The starting design is a nanobody (VHH) of 124 residues, modelled against a VOC family protein from Streptomycetaceae.

Target sequence, which may be one domain of the protein: MPPSIGSIDQLGYVVKDVEAAMRHWTTNLGVGPFFYFPQAAVGRTFYLGEPTDARIAVGIAQAGDVQIELIQQLNPQAPSAYRDFLEERGEGLHHVGHFVTGEGDDTYDAFLARFAEADVEPYHHGDSGPGSRFAYLPTEEHGGTVVEVIETAQWGGFFDAIRAAAAGWDGSDPVREITVP

Starting binder sequence: DVQLVESGGGLVQPGGSLRLSCAASGFAFYVFAMGWFRQAPGKEREFIGAISNDGGKTYYAVSEKGRFTISRDNSKNTLYLQMNSLRPEDTAVYYCAALLGPTSVRREEKYFYWGQGTLVTVSS

In silico complex, binder last:
């Protein structure tokens, strides 16, 4: 049986100016509030098997059942999936993401193992601490998109709170900055 | 599962001091602002104070008059409340709570996760 990506929980966009993109999504598309990391927490990140120092700013908001993630790479020379996307396609939808549930065999390791059996290996992966792993799969054939698997043990409570903030949002405080050390 | 667990409550004499802890698990503690609330018997729950996600800014209810200090240790996922010069009117169940983003820290309806509370009794 072919591997399955499971539910699509996130749409991830690569953009040149994440603050401008958040203004567009909140003002013109009614999606918000955005939780904004001017520099996302840095763990270990690997691109084509080699460590990279790619740094990103990230804005995250909930649109119904789907999370919207807007990503700006801050150091454009560093190797990454984001640099490649901008160079090859410009701004746009980079990936669809699946949040593993941790139930049954819907785990990060099991997800990657099923795709590895089909000879699909990540080209970019990393983490931002324990229980926060992510991986991008090179699945763009036939007009497809990158598939991402996201470990949620660390971030699930944050994602639940984002969902709650979006429920009944009245447009106030559309961008909510979170500074991490 | 997200959990907030308060500890350190108990009986203390007037004029004494007490330090409460709130242990957090199941979420990225360092992205959340944290608050302390209390509820005396027969009273509404009231805001005591809050601290930003990185610990850089603290907020206190006017009624505290400088007796309480909020701190956090993100490496231990723990929030603290140091209470000094305690009075009988400080007797209450004390709750910690988590808030996401830069919104009004004094509004309890904005807090998404709550502990079960720890009882503080100030009595002779």
């Amino acid at each position: 049986m072919p591997p399955s990506i499971g539910s699509i929980d996130q749409l991830g966009y690569v953009v040149k100016d994440v603050e401008a993109a958040m203004r567009h999504w909140t003002t013109n598309l009614g999606v918000g509030p955005f939780f904004y990391f001017p520099q996302a927490a840095v763990g270990r990140t690997f691109y084509l098997g080699e460590p990279t120092d790619a740094r990103i700013a990230v804005g995250i908001a909930q649109a119904g059942d789907v999370q919207i993630e807007l990503i700006q790479q801050l150091n454009p020379q560093a190797p990454s999936a984001y640099r490649d996307f901008l160079e090859e396609r410009g701004e746009g939808l980079h990936h669809v993401g699946h949040f593993v549930t941790g139930e049954g065999d819907d785990t990060y390791d099991a997800f990657l193992a099923r795709f590895a059996e089909a000879d699909v290996e990540p080209y970019h992966h990393g983490d931002s601490g324990p229980g926060s792993r992510f991986a991008y799969l090179p699945t763009e054939e036939h007009g497809g998109t990158v598939v991402e698997v996201i470990e949620t043990a660390q971030w699930g409570g944050f994602f639940d709170a984002i969902r709650a903030a979006a429920a009944g949002w009245d447009g106030s405080d559309p961008v909510r900055e979170i500074t991490v050390p | 599962d997200v959990q907030l667990v308060e500890s350190g409550g108990g009986l203390v004499q007037p004029g004494g001091s007490l330090r409460l802890s709130c242990a957090a698990s199941g979420f990225a503690f360092y992205v959340f602002a944290m608050g302390w609330f209390r509820q005396a018997p027969g009273k509404e729950r009231e805001f005591i104070g809050a601290i930003s996600n990185d610990g850089g800014k603290t907020y206190y209810a006017v009624s505290e008059k400088g007796r309480f200090t909020i701190s956090r240790d993100n490496s231990k996922n723990t929030l603290y409340l140091q209470m000094n010069s305690l009075r009988p009117e400080d007797t209450a169940v004390y709750y910690c709570a988590a808030l996401l983003g830069p919104t009004s820290v004094r509004r309890e309806e904005k807090y998404f996760y709550w502990g079960q509370g720890t009882l503080v009794t100030v009595s002779s």

All structures and rankings here come from computation, not from experimental measurement. Residues are numbered sequentially along each chain, without an antibody numbering scheme.

The binder sits against a target helix that includes W155, G157, F158 and A161, and reaches nearby strand and loop residues. In CDR1, A28 lies against target W155, Y30 against V180, and F32 against F158 and A161, while V31 meets the target's F37, W155 and I178. In CDR2, N53 hydrogen-bonds to the backbone of target T179. CDR3 supplies nonpolar contacts through L100, P102 and F112, and a hydrogen bond from Y113 to the backbone of target G157.

Each candidate makes one substitution in the working design, the best version so far, and is compared with it.

## Candidate 1: A28P

A28, in CDR1, rests against target W155 and shares a backbone hydrogen bond with target Q154. With proline here the candidate ranks better, and A28P enters the working design.

P28 gives up the hydrogen bond but keeps target W155 and adds F158. Proline's ring offers more nonpolar surface to these aromatic side chains and restricts the loop's backbone. Either effect could outweigh the lost bond.

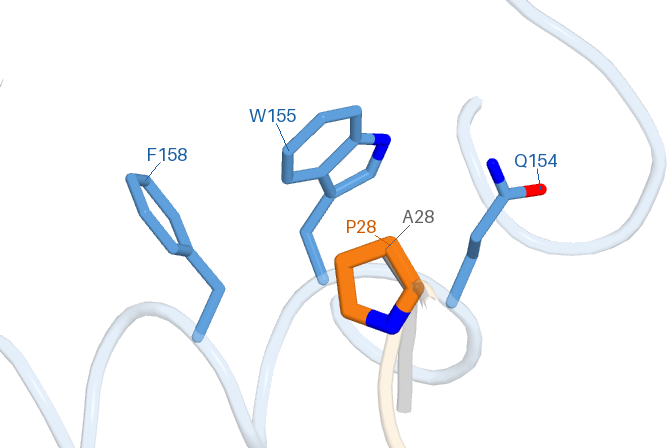
A28P beside target Q154, W155 and F158, with the old side chain in gray, the new one in orange and target residues in blue. The close-ups each come from a single predicted structure, whose polar contacts are dashed; the discussion ignores those that don't recur across predictions.

## Candidate 2: V31T

V31 of CDR1 nestles among the target's F37, W155, F158 and I178. Threonine, similar in shape but with a hydroxyl in place of a methyl group, gives a poorer predicted binder. Valine stays.

T31 touches target A41 instead of that cluster, and the whole binder shifts. Binder Y30 loses target W155 and V180, and although new contacts form near the helix, binder D1 comes close to the like charge of target D160. The likely cause is that a polar group is poorly accommodated in so hydrophobic a site.

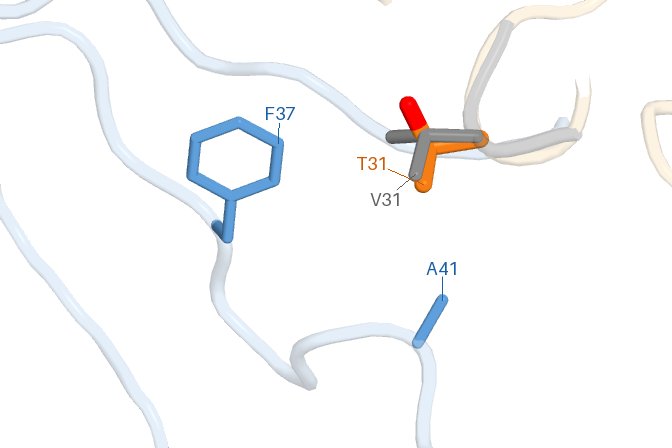
V31T with target F37 and A41, the old binder laid onto the new pose.

## Candidate 3: G26N

G26, at the start of CDR1, only grazes target G157. Changing it to asparagine reduces predicted binding, so the working design keeps glycine.

N26 brushes target A153, Q154 and G157 without engaging any of them firmly. These contacts do not explain the loss, though the loop may need a backbone shape that glycine adopts more easily.

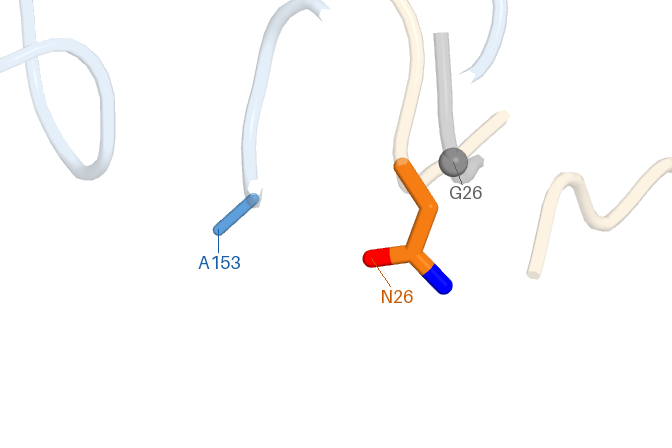
G26N, shown with target A153.

## Candidate 4: L100F

L100 in CDR3 lies against target F35, F158 and A161, where strand and helix meet. Phenylalanine keeps the position hydrophobic while enlarging it. This candidate ranks far worse and is dropped.

The prediction settles on no reliable pose, so there are no new contacts to interpret. One plausible reading is that a broad, rigid ring cannot fit the space that leucine occupies.

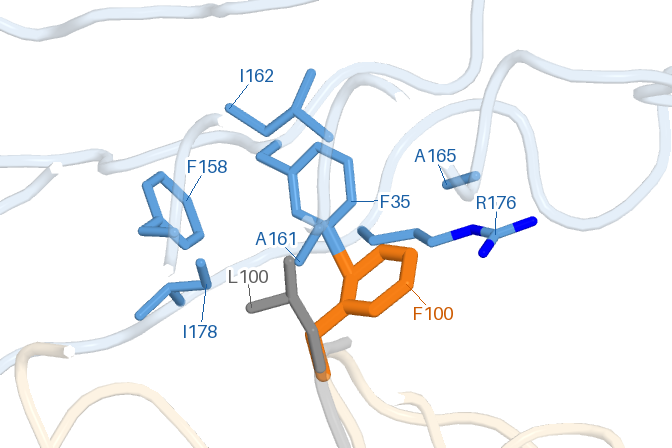
L100F among target residues including F35, F158, A161 and I178.

## Candidate 5: P102T

This substitution puts threonine in place of P102, a CDR3 residue that leans on target R176. Predicted binding is improved, and the working design now carries A28P/P102T.

T102 makes no lasting contact with the target, and binder Y30 loses its contact with target W155, so the contacts do not account for the gain. Removing proline's backbone constraint may let CDR3 take a more favorable shape.

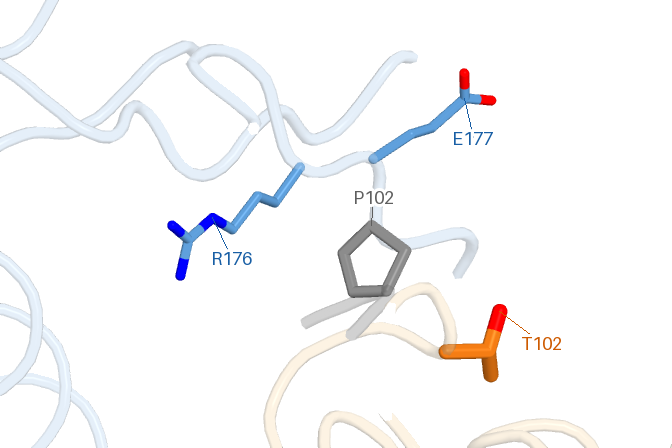
P102T near target R176 and E177.

## Candidate 6: L100Y

In the current working design, L100 touches target F35 and F158. Tyrosine at this position makes a far poorer predicted binder, and leucine is retained.

As with phenylalanine, the binder cannot be placed with confidence. Since the two aromatic residues fare alike, the bulk and shape of the ring are a likelier cause than tyrosine's hydroxyl. Hydrophobic side chains are not necessarily interchangeable.

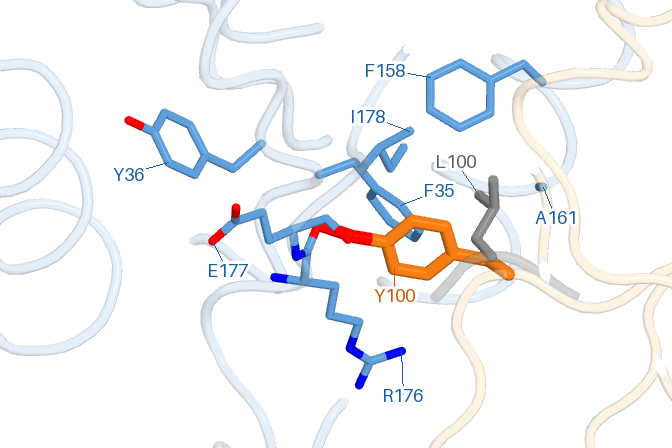
L100Y among target residues including F35, Y36, F158 and I178.

## Candidate 7: R107S

R107 belongs to CDR3 but has no persistent contact with the target. Exchanging its long, positively charged side chain for a small serine leaves predicted binding essentially unchanged. The substitution is not carried forward.

S107 does not engage the target either, which suggests that the interface depends little on the size or charge of this side chain.

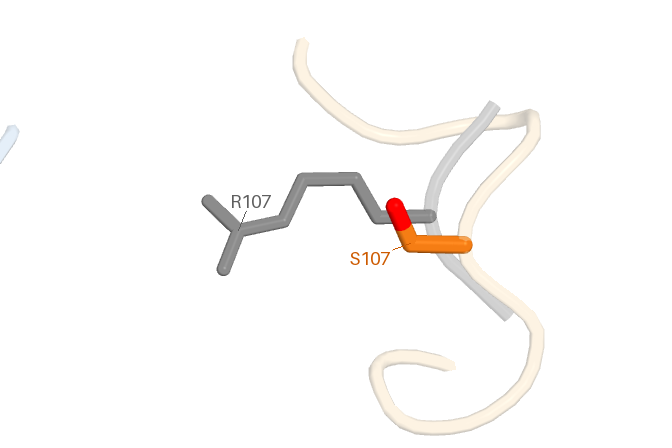
R107S, with no target residue close enough to be drawn.

## Candidate 8: Y30A

Y30 in CDR1 spans the target loop residues A41 and V180. When it is trimmed to alanine, predicted binding is greatly reduced, so tyrosine remains.

A30 loses target A41 and only skims V180. The large side chain probably supplies packing across a gap that a methyl group cannot fill. Alanine removes the ring and the hydroxyl together, so their separate contributions are unknown.

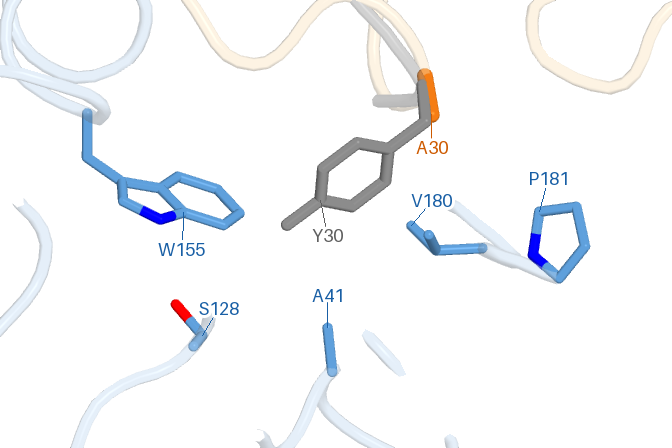
Y30A with target A41, S128, W155, V180 and P181.

## Candidate 9: T103V

T103, in CDR3, forms a hydrogen bond with target D173. The candidate with valine in its place ranks worse and is set aside.

V103 makes only glancing contact with target D173, and binder Y30 loses target A41. Valine preserves threonine's branched shape but has no hydroxyl to offer an acidic partner, so the missing hydrogen bond is the likely cost. Together with V31T, this shows how the choice between two similarly shaped residues depends on their surroundings.

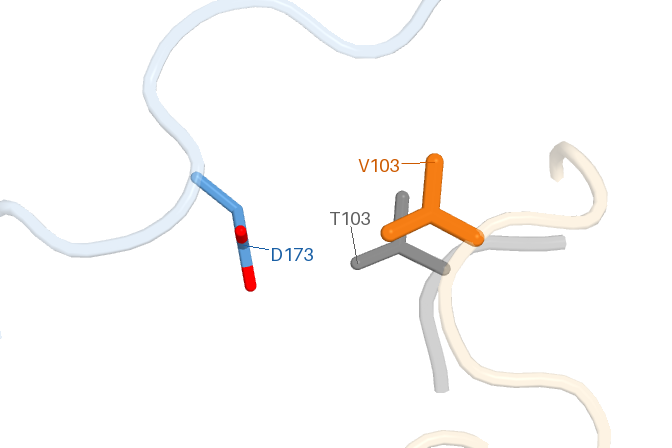
T103V next to target D173.

## Candidate 10: F112D

F112 of CDR3 lies across target A161, A164 and A165. Aspartate replaces its aromatic ring with a short, negatively charged side chain. The result is a better predicted binder, and the working design becomes A28P/P102T/F112D.

D112 touches only target A161. Elsewhere, binder L100 gains target I178, while binder Y30 loses target A41. No salt bridge appears, so the benefit may be indirect: a smaller, polar residue here could let CDR3 seat L100 more fully in the hydrophobic patch.

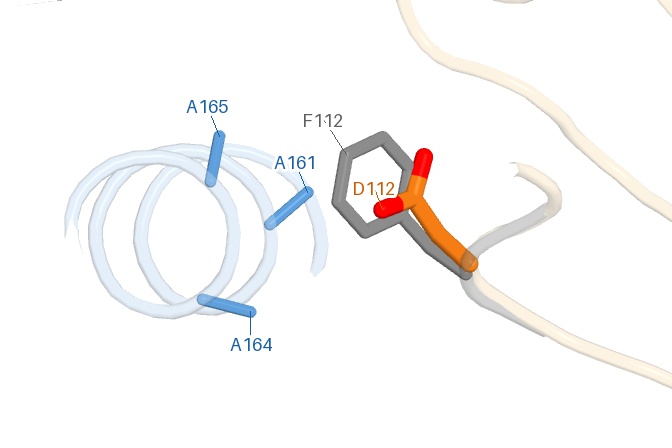
F112D alongside target A161, A164 and A165.

## Candidate 11: P28A

P28 contacts target W155 and F158, and this substitution returns it to the starting alanine. The candidate ranks far worse, so proline is kept.

A28 recovers its backbone hydrogen bond with target Q154 and still touches W155, but no longer reaches F158. Binder Y30 regains target W155, while binder L100 loses target I178. The comparison agrees with the first candidate: before and after the CDR3 changes, proline's packing or rigidity appears to be worth more than that hydrogen bond.

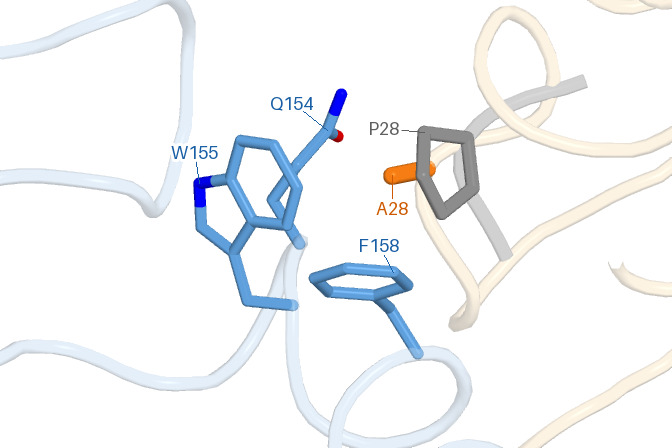
P28A beside target Q154, W155 and F158.

## Candidate 12: E109S

E109 is an acidic CDR3 residue with no stable partner on the target. With serine in its place the candidate ranks about the same, and the working design keeps glutamate.

S109 likewise finds no regular contact. As at position 107, removing a charge that does not engage the target seems to matter little.

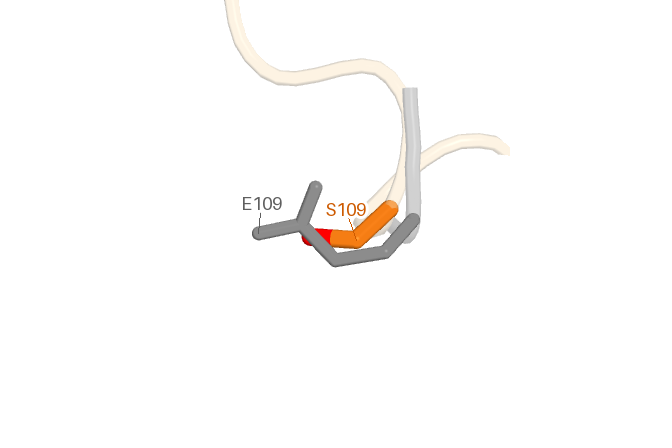
E109S, with no target residue near enough to appear.

## Candidate 13: D112L

D112 sits against target A161. Leucine has a similar branching pattern but is nonpolar and somewhat bulkier. Predicted binding is sharply reduced, and aspartate stays.

L112 still touches target A161, and binder Y30 picks up target A41 and W155, but binder L100 loses target I178. Because position 112 keeps the same partner, the difference may lie in how its polarity or size affects the seating of the rest of CDR3.

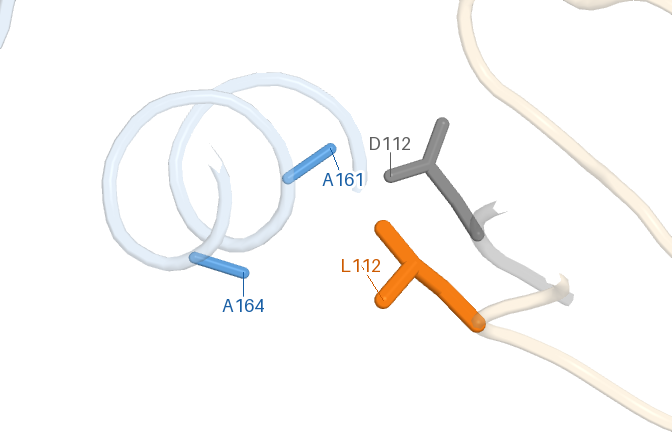
D112L with target A161 and A164.

## Candidate 14: D112Y

Here D112, whose contact is with target A161, becomes tyrosine, an aromatic residue with a polar tip. This is a much poorer predicted binder and is not adopted.

Y112 reaches target A164 as well as A161, and binder Y30 regains target A41, yet binder L100 again parts from target I178. Phenylalanine, leucine and tyrosine all lack that L100 contact and all rank below aspartate. The pattern suggests that bulky, largely nonpolar residues at 112 disturb packing nearby, though it does not separate the role of size from that of charge.

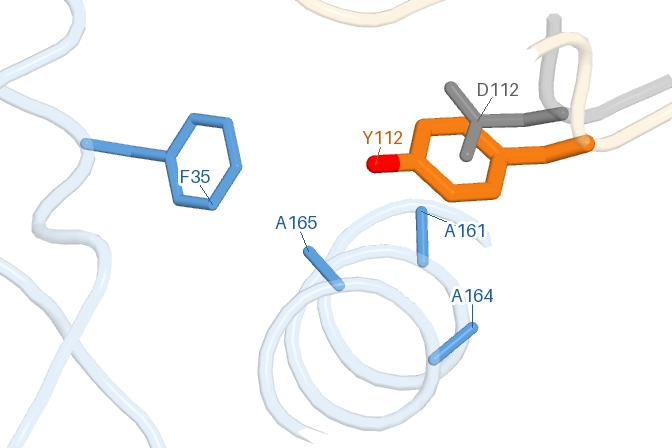
D112Y with target F35, A161, A164 and A165.

## Candidate 15: F27G

F27 in CDR1 rests on target G157 and forms a backbone hydrogen bond with target Q154. Glycine removes its side chain entirely. The candidate ranks worse, leaving phenylalanine in place.

The backbone of G27 bonds to target F158 instead, and the change spreads along the loop. Binder G26 loses its backbone hydrogen bond with target G157, binder P28 and F32 both lose target F158, and binder D1 approaches the similarly charged target D160. F27 probably helps hold CDR1 in register along the helix, a role that flexible glycine fills poorly.

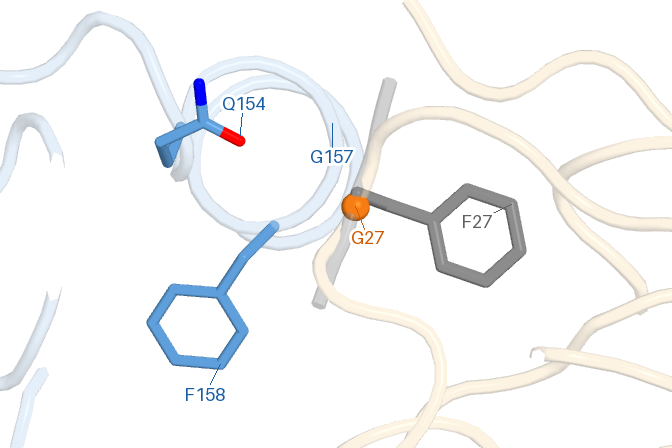
F27G near target Q154, G157 and F158.

## The final design and what the target favors

The best design of the series is candidate 10, which carries A28P/P102T/F112D. It ranks far better than the start, and its interface is predicted with confidence.

Final binder sequence: DVQLVESGGGLVQPGGSLRLSCAASGFPFYVFAMGWFRQAPGKEREFIGAISNDGGKTYYAVSEKGRFTISRDNSKNTLYLQMNSLRPEDTAVYYCAALLGTTSVRREEKYDYWGQGTLVTVSS

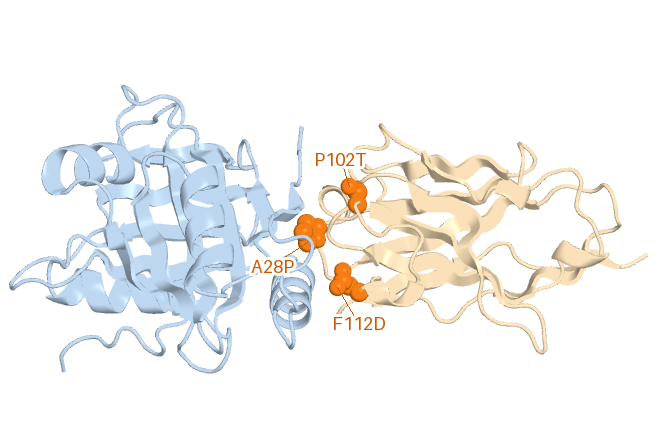
The whole final complex, with the target in pale blue, the binder in pale orange and the side chains that differ from the start as orange spheres.

The predictions favor a binder that covers the target's hydrophobic patch of F35, F37, W155, F158 and I178 with closely fitting nonpolar side chains. In the binder these are proline at 28, valine at 31 and leucine at 100, supported by F32. Large aromatic residues are preferred to very small ones at binder positions 27 and 30, where they meet target G157 and V180 respectively, and glycine is preferred to asparagine at 26.

Around that core, the modelled interface uses hydrogen bonds. Binder position 103 favors threonine, whose hydroxyl can pair with target D173. The backbones of binder G26 and F27 bond to target G157 and Q154, while binder N53 and Y113, neither of which is varied here, bond to the target backbone at T179 and G157. In CDR3, threonine is favored over proline at 102 and a short, acidic aspartate at 112, even though each touches less of the target than the residue it replaces. Positions 107 and 109 each tolerate serine.

The changes to avoid in the binder, according to the predictions, are an aromatic ring at 100, a polar group at 31, a bulky hydrophobic residue at 112, loss of the hydroxyl at 103, and loss of the rings at 27, 28 or 30.